# Side-chain edits to a minibinder against a four-helix bundle sensory module

A binder at this site had to cover nonpolar patches on a helical surface while accommodating the charged, largely acidic side chains around them. The target was a four-helix bundle sensory module for signal transduction from Bacillaceae, possibly one domain of a larger protein. All structures were modeled, and every effect on binding was predicted from them rather than measured.

Target sequence: MKQNRKRKWIIIAILLLLANTYFYPYSNLSLNKSYSYNADNVMVRGYVKELRDFKKVYKNDLKENVFSEDITSRVDYLLLMSEQEWLVKEEASKMKPSYLYSLYEDMKILKESLMELESEKNFSQETESYLTYAIIRCKSIQKQILYILNSKNDSRYDLQTLYHNLQVGFMGFFGIFTSYYEAAKREKLN

Starting binder, 64 residues: ERFNPKAQSIELNGYVYLIIPEYDPDGDIKNAFLFVRHKKSIGRKQYTLKTIEEALEKIEELQR

This is the structural model for those sequences.
């Protein structure tokens, strides 16, 4: 009698824990702290096409030695950040806070690298404005990541919105950088 | 799943237009981004608009 009641309450507690894990993936009560993010496929396909087109141009520019290694090493690192699996995948991606911490640090390194580039090179006003805006976008992305990390009470529906907006941030960053790249290339070849 | 308008891709006269909503925490549209790129070039322009309708109107303006 008491044994069956205790078993019933244990089962109820497990079910509540599973429900909390599903609806509040990043809460302290979540068993695995993992959110399954499913991106807008029109957005993904558009972004992947832009990536593919840029990489084709960049590969040719590498063959022709258009830029020095200090520029190309920064472009390579930027492409690594721009080609994160969850940004280019049409299927769901598992997103964990540990990955976001790592991504925050990578974006900080990229931001500092671009700031160094801005201080070391003498670009035209137009080209420098693209680089400055790319740096601002890195800062904004860092803030978006921290917002996700600092809120344990976000529902799965809130996380869908936050990750969508973060993905938009990365797409905007990539676009600004390709505009910088094209402008810098025109200056170099001029 | 929360209702959110989906991104749209429009190809017109050699240009690709990508309209991407940005949402506030309540799931309402905060901004509509319009990315404009020529098919044969890299680099793009970005416009920040308030609604998807404004983004569609901007496309008409750019096509003139």
């Amino acid at each position: 009698m008491k044994q069956n009641r205790k078993r019933k309450w244990i089962i109820i507690a497990i079910l509540l824990l599973l429900a909390n894990t599903y609806f509040y993936p990043y809460s302290n009560l979540s068993l695995n702290k993992s959110y399954s993010y499913n991106a807008d496929n029109v957005m993904v396909r558009g972004y992947v096409k832009e990536l593919r087109d840029f990489k084709k141009v960049y590969k040719n520019d590498l063959k022709e030695n258009v830029f020095s290694e200090d520029i190309t090493s920064r472009v390579d690192y930027l492409l690594l950040m721009s080609e994160q699996e969850w940004l280019v995948k049409e299927e769901a991606s598992k997103m964990k806070p540990s990955y976001l911490y790592s991504l925050y640090e990578d974006m900080k390194i990229l931001k500092e690298s671009l700031m160094e580039l801005e201080s070391e090179k003498n670009f035209s006003q137009e080209t420098e404005s693209y680089l400055t805006y790319a740096i601002i976008r890195c800062k904004s992305i860092q803030k978006q990541i921290l917002y996700i990390l600092n809120s344990k009470n976000d529902s799965r529906y809130d996380l869908q919105t936050l990750y969508h907006n973060l993905q938009v941030g990365f797409m905007g960053f990539f676009g600004i950088f390709t505009s910088y790249y094209e402008a810098a290339k025109r200056e170099k070849l001029n | 799943e929360r209702f959110n308008p989906k991104a749209q891709s429009i190809e017109l006269n050699g240009y690709v237009y990508l309209i991407i909503p940005e949402y506030d925490p309540d799931g309402d549209i905060k901004n509509a981004f319009l990315f404009v790129r020529h098919k044969k070039s890299i680099g793009r322009k970005q416009y920040t608009l308030k609604t998807i309708e404004e983004a569609l109107e901007k496309i008409e303006e750019l096509q003139r």

Initially, the binder's second and third strands laid I20, F33 and F35 over a patch formed by target M43, V168 and M171. A binder loop placed I42 against target F54, V57, Y181 and E182, and paired R44 with target E50. Each design was made from, and compared with, the best one so far, called the parent. All edits were to the binder.

## E1Q + R44Y

E1Q + R44Y ranked about level with the parent and was not kept. Neither residue at position 1 held a steady contact. In the loop, tyrosine gave up arginine's salt bridge to target E50 but kept the hydrogen bond to the target M171 backbone and added packing there. Binder R37 gained a salt bridge to target E50, possibly compensating.

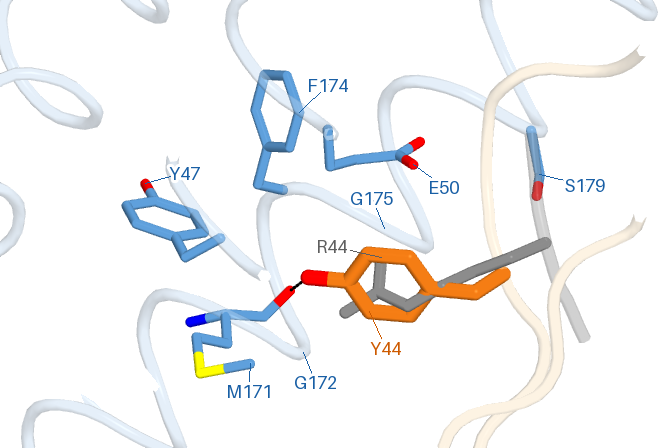
R44Y near target E50, M171 and G175, with the old side chain gray, the new one orange and target residues blue. Only one of the repeated predictions is pictured each time, with dashes for its possible hydrogen bonds; some don't hold up in repeat predictions, and the text doesn't count them.

## E1L + F35L

E1L + F35L was predicted to bind more weakly and was dropped. Position 1 still had no steady contact. On the third strand, leucine lost phenylalanine's contact with target M171, and binder R44 also parted from target E50. The smaller side chain probably covered the methionine less well, although that edit was not tested alone.

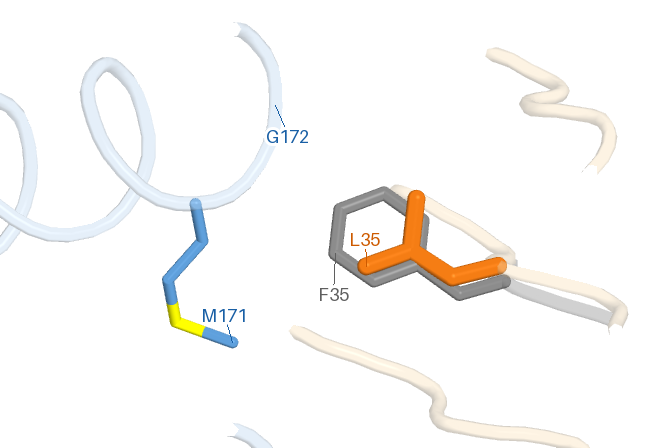
F35L beside target M171 and G172.

## G43A + R44I

G43A + R44I ranked far higher and became the parent. Alanine rested against target E182, which glycine had only grazed. Isoleucine gave up the salt bridge to target E50, yet still lay against E50 and G175, reached F174 and added a backbone hydrogen bond to T178. Binder S41 also gained a hydrogen bond to target E182. Nonpolar side chains may have seated this loop more closely, but neither edit could be credited alone.

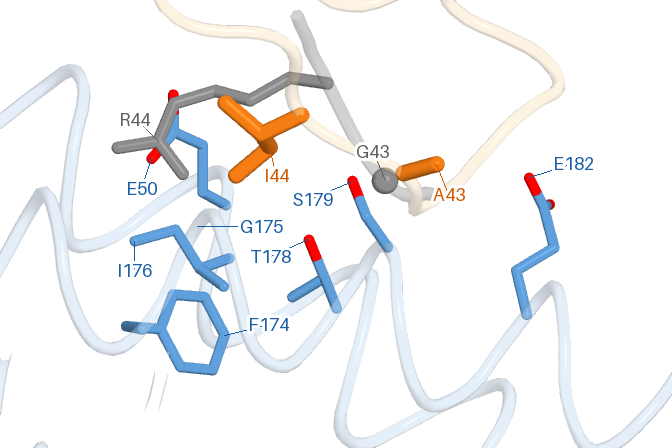
G43A + R44I with target E50, F174, T178 and E182.

## A7P + P25L

With A7P + P25L, the design was predicted to bind more tightly, and both loop edits were carried forward. P7 stayed against target V42 and M43, exchanging a backbone hydrogen bond to target D40 for packing. Where P25 had skimmed target D158, leucine lay across D158, T161 and L162. Binder R2 also engaged target Y157 and T161. The wider contact plausibly helped, though the edits were not separated.

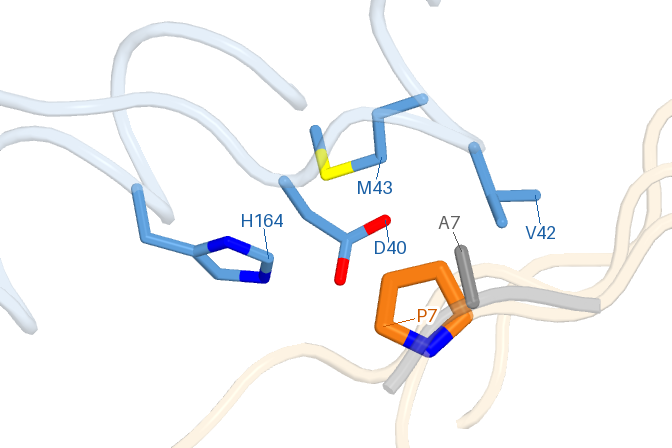
A7P beside target D40, V42 and M43.

## I20F

I20F left predicted binding essentially unchanged, so isoleucine stayed. On the second strand, phenylalanine kept the contacts with target M43 and M171 and added V168. Isoleucine apparently covered this nonpolar patch well enough already.

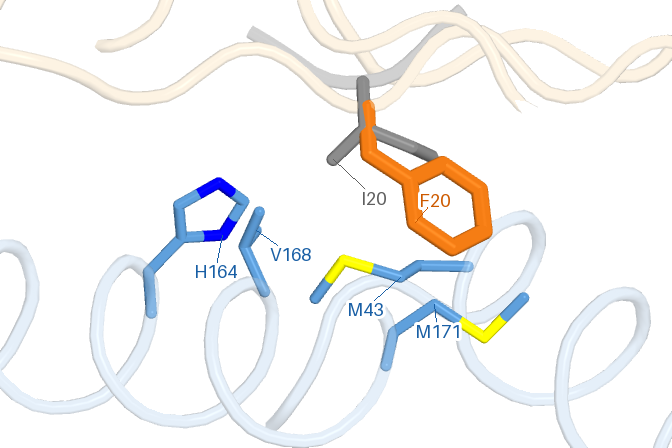
I20F among target M43, V168 and M171.

## R2N + I44H

R2N + I44H was predicted to bind far worse and was discarded. The short asparagine lost arginine's contacts with target Y157 and T161. Histidine formed hydrogen bonds to target E50 and T178 but no longer touched F174. Losing the N-terminal contacts, putting a polar ring in a partly nonpolar site, or both could have caused the drop.

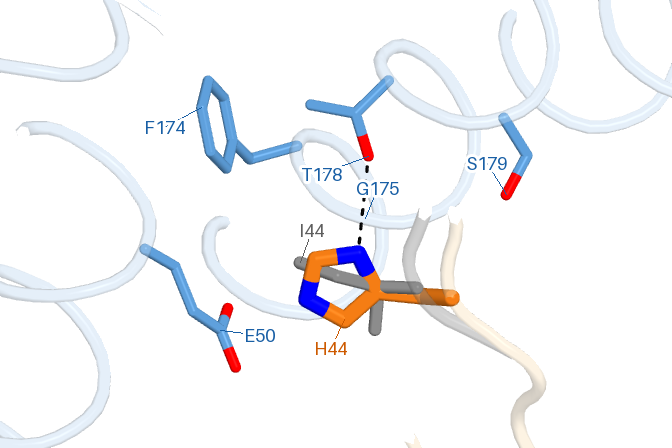
I44H near target E50, F174 and T178.

## S9W

S9W ranked about the same as the parent and was not retained. Serine, on the first strand, had only brushed target V42, whereas tryptophan lay against target G46 and K49. The contacts did not explain why this extra coverage brought no gain.

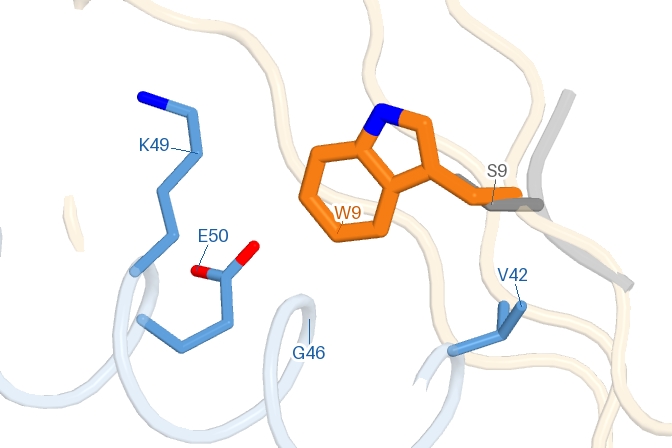
S9W with target V42, G46 and K49.

## F3Q

Predicted binding held steady with F3Q, and the parent stood. Phenylalanine in the N-terminal loop had rested on target Q160 and T161, which glutamine scarcely reached. Binder R2 also lost its hydrogen bond to target T161. These contacts therefore seemed dispensable.

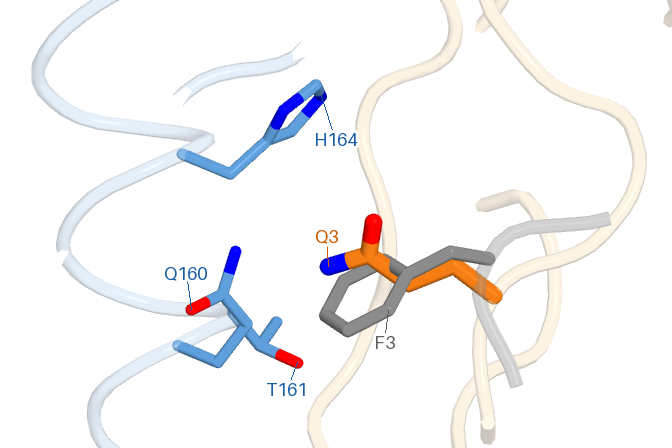
F3Q beside target Q160, T161 and H164.

## D24K + A43Q

D24K + A43Q made no clear difference to the ranking and was not adopted. Loop residue 24 only skirted target T161, whichever charge it carried. Glutamine traded alanine's contact with target E182 for packing and a hydrogen bond at S179, while binder S41 lost its bond to target E182. Both positions appeared tolerant, unless opposing effects canceled.

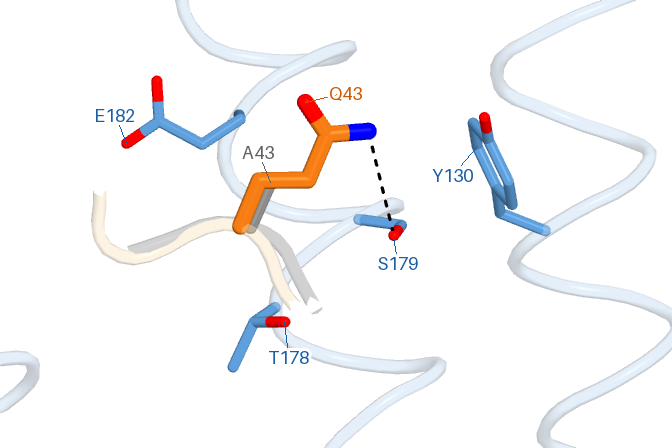
A43Q near target T178, S179 and E182.

## P21I + E22K

P21I + E22K ranked far lower and was rejected. The direct contacts of these second-strand residues did not explain this, since residue 21 kept its backbone hydrogen bond to target H164 and residue 22 still touched target N165. Farther away, binder R2 lost hold of target Y157, and binder F3 left target Q160. Proline's constrained backbone may have helped position the N-terminus, although the charge reversal could also have contributed.

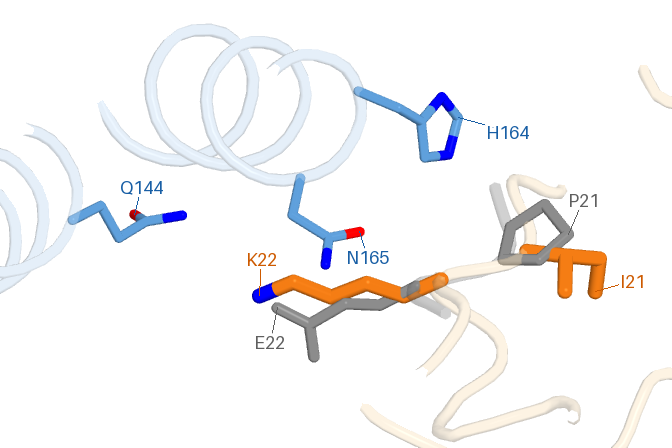
P21I + E22K with target Q144, H164 and N165.

## I44F

I44F was predicted to bind about as well as the parent, which was retained. Phenylalanine preserved the packing against target E50, F174 and G175 and added M171, while the backbone hydrogen bond to target S179 was lost. The site seemed to accept either an aliphatic or an aromatic hydrocarbon side chain that reached target F174.

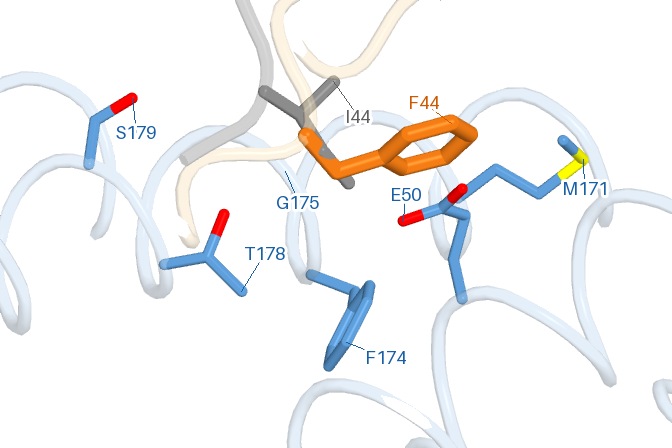
I44F among target E50, M171, F174 and G175.

## V16Y

V16Y was predicted to bind better and became the parent. Valine on the second strand had made no lasting contact, whereas tyrosine reached target K49, whose long aliphatic stem can support an aromatic ring. Binder D24 gained a backbone hydrogen bond to target T161, and binder R37 a salt bridge to target E50. S9W had produced similar contacts without benefit, so the ring's exact placement may have mattered.

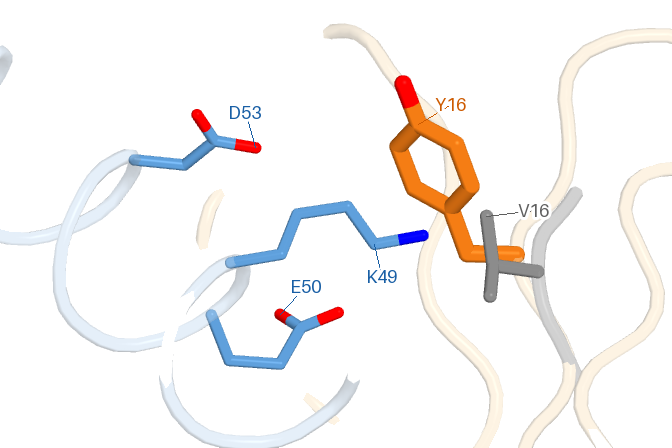
V16Y beside target K49, E50 and D53.

## Y16F

Y16F ranked alongside the parent, and tyrosine was kept. Phenylalanine lay against target K49 as tyrosine had, with no changes elsewhere. This suggested that the ring supplied the benefit at this position and the hydroxyl added little.

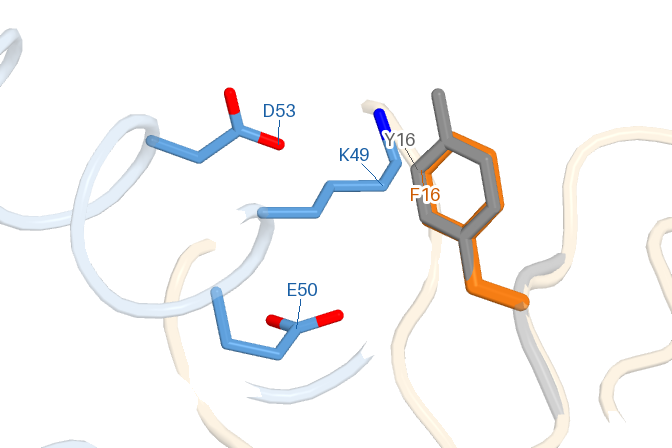
Y16F beside target K49, E50 and D53.

## P21T

The P21T design was predicted to bind more weakly and was set aside. The backbone hydrogen bond to target H164 survived, but binder R2 lost its bond to the target Y157 backbone, and binder F3 left target Q160 and T161. This single edit echoed P21I + E22K, supporting an indirect role for proline in positioning the N-terminus.

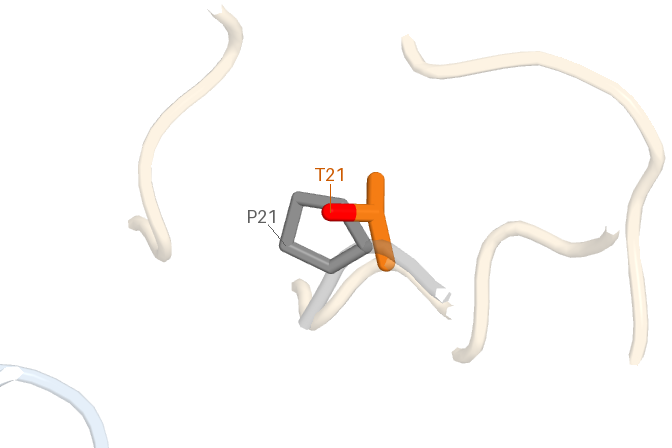
P21T, with no target residue close enough to be drawn.

## I20Y + I42V

I20Y + I42V ranked lower, and neither edit was kept. Tyrosine retained the packing on target M43, V168 and M171 and added hydrogen bonds to the backbones of M43 and Y47. In the loop, valine still touched target F54 and V57 but fell short of Y181 and E182. Because I20F had been tolerated, a ring at position 20 was an unlikely cause. The shorter loop side chain or the cost of burying a hydroxyl was more plausible.

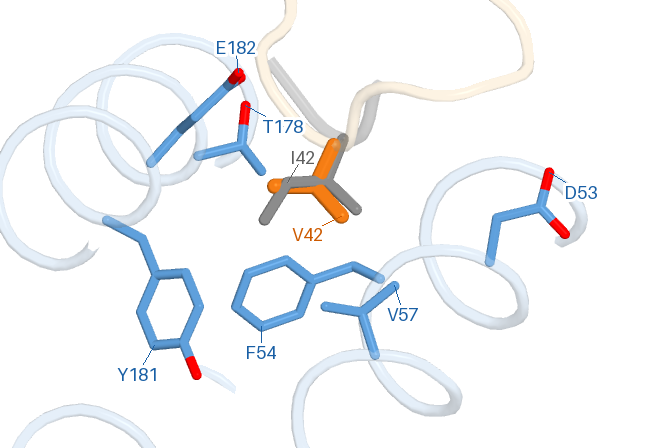
I42V near target F54, V57, Y181 and E182.

## G43A + R44I + A7P + P25L + V16Y

The best design carried these five edits and ranked far higher than the starting binder, with a confidently predicted interface.

Final binder: ERFNPKPQSIELNGYYYLIIPEYDLDGDIKNAFLFVRHKKSIAIKQYTLKTIEEALEKIEELQR

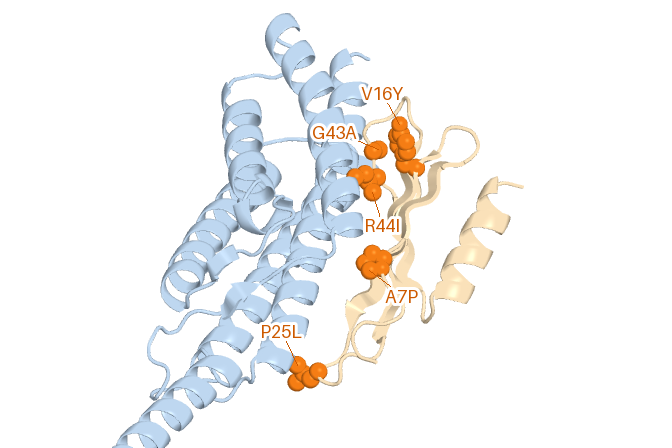
The whole final complex, with the target pale blue, the binder pale orange and side chains that differ from the start as orange spheres.

Overall, the predictions favored nonpolar coverage of the target's helices. On the binder's strands, this meant isoleucine or phenylalanine at 20 over target M43 and M171, phenylalanine retained at 35 against target M171, and an aromatic ring at 16 against target K49. In the loop, they favored isoleucine at 42, spanning target F54 to Y181, and isoleucine or phenylalanine at 44, reaching target F174. Binder A43, P7 and L25 belonged to favorable pairs of edits, but their individual contributions remained unresolved.

Polar contacts bordered this packing, with binder R37 bridging target E50 and D53, and binder R2 bonded to the target Y157 backbone. Every design that lost the latter bond ranked lower, and the predictions favored keeping binder P21, which appeared to support it. Paired edits also argued, less conclusively, against shortening binder residues 2, 35 or 42, or placing histidine at 44, lysine at 22 or tyrosine at 20. Extra bulk or new hydrogen bonds did not reliably improve predicted binding.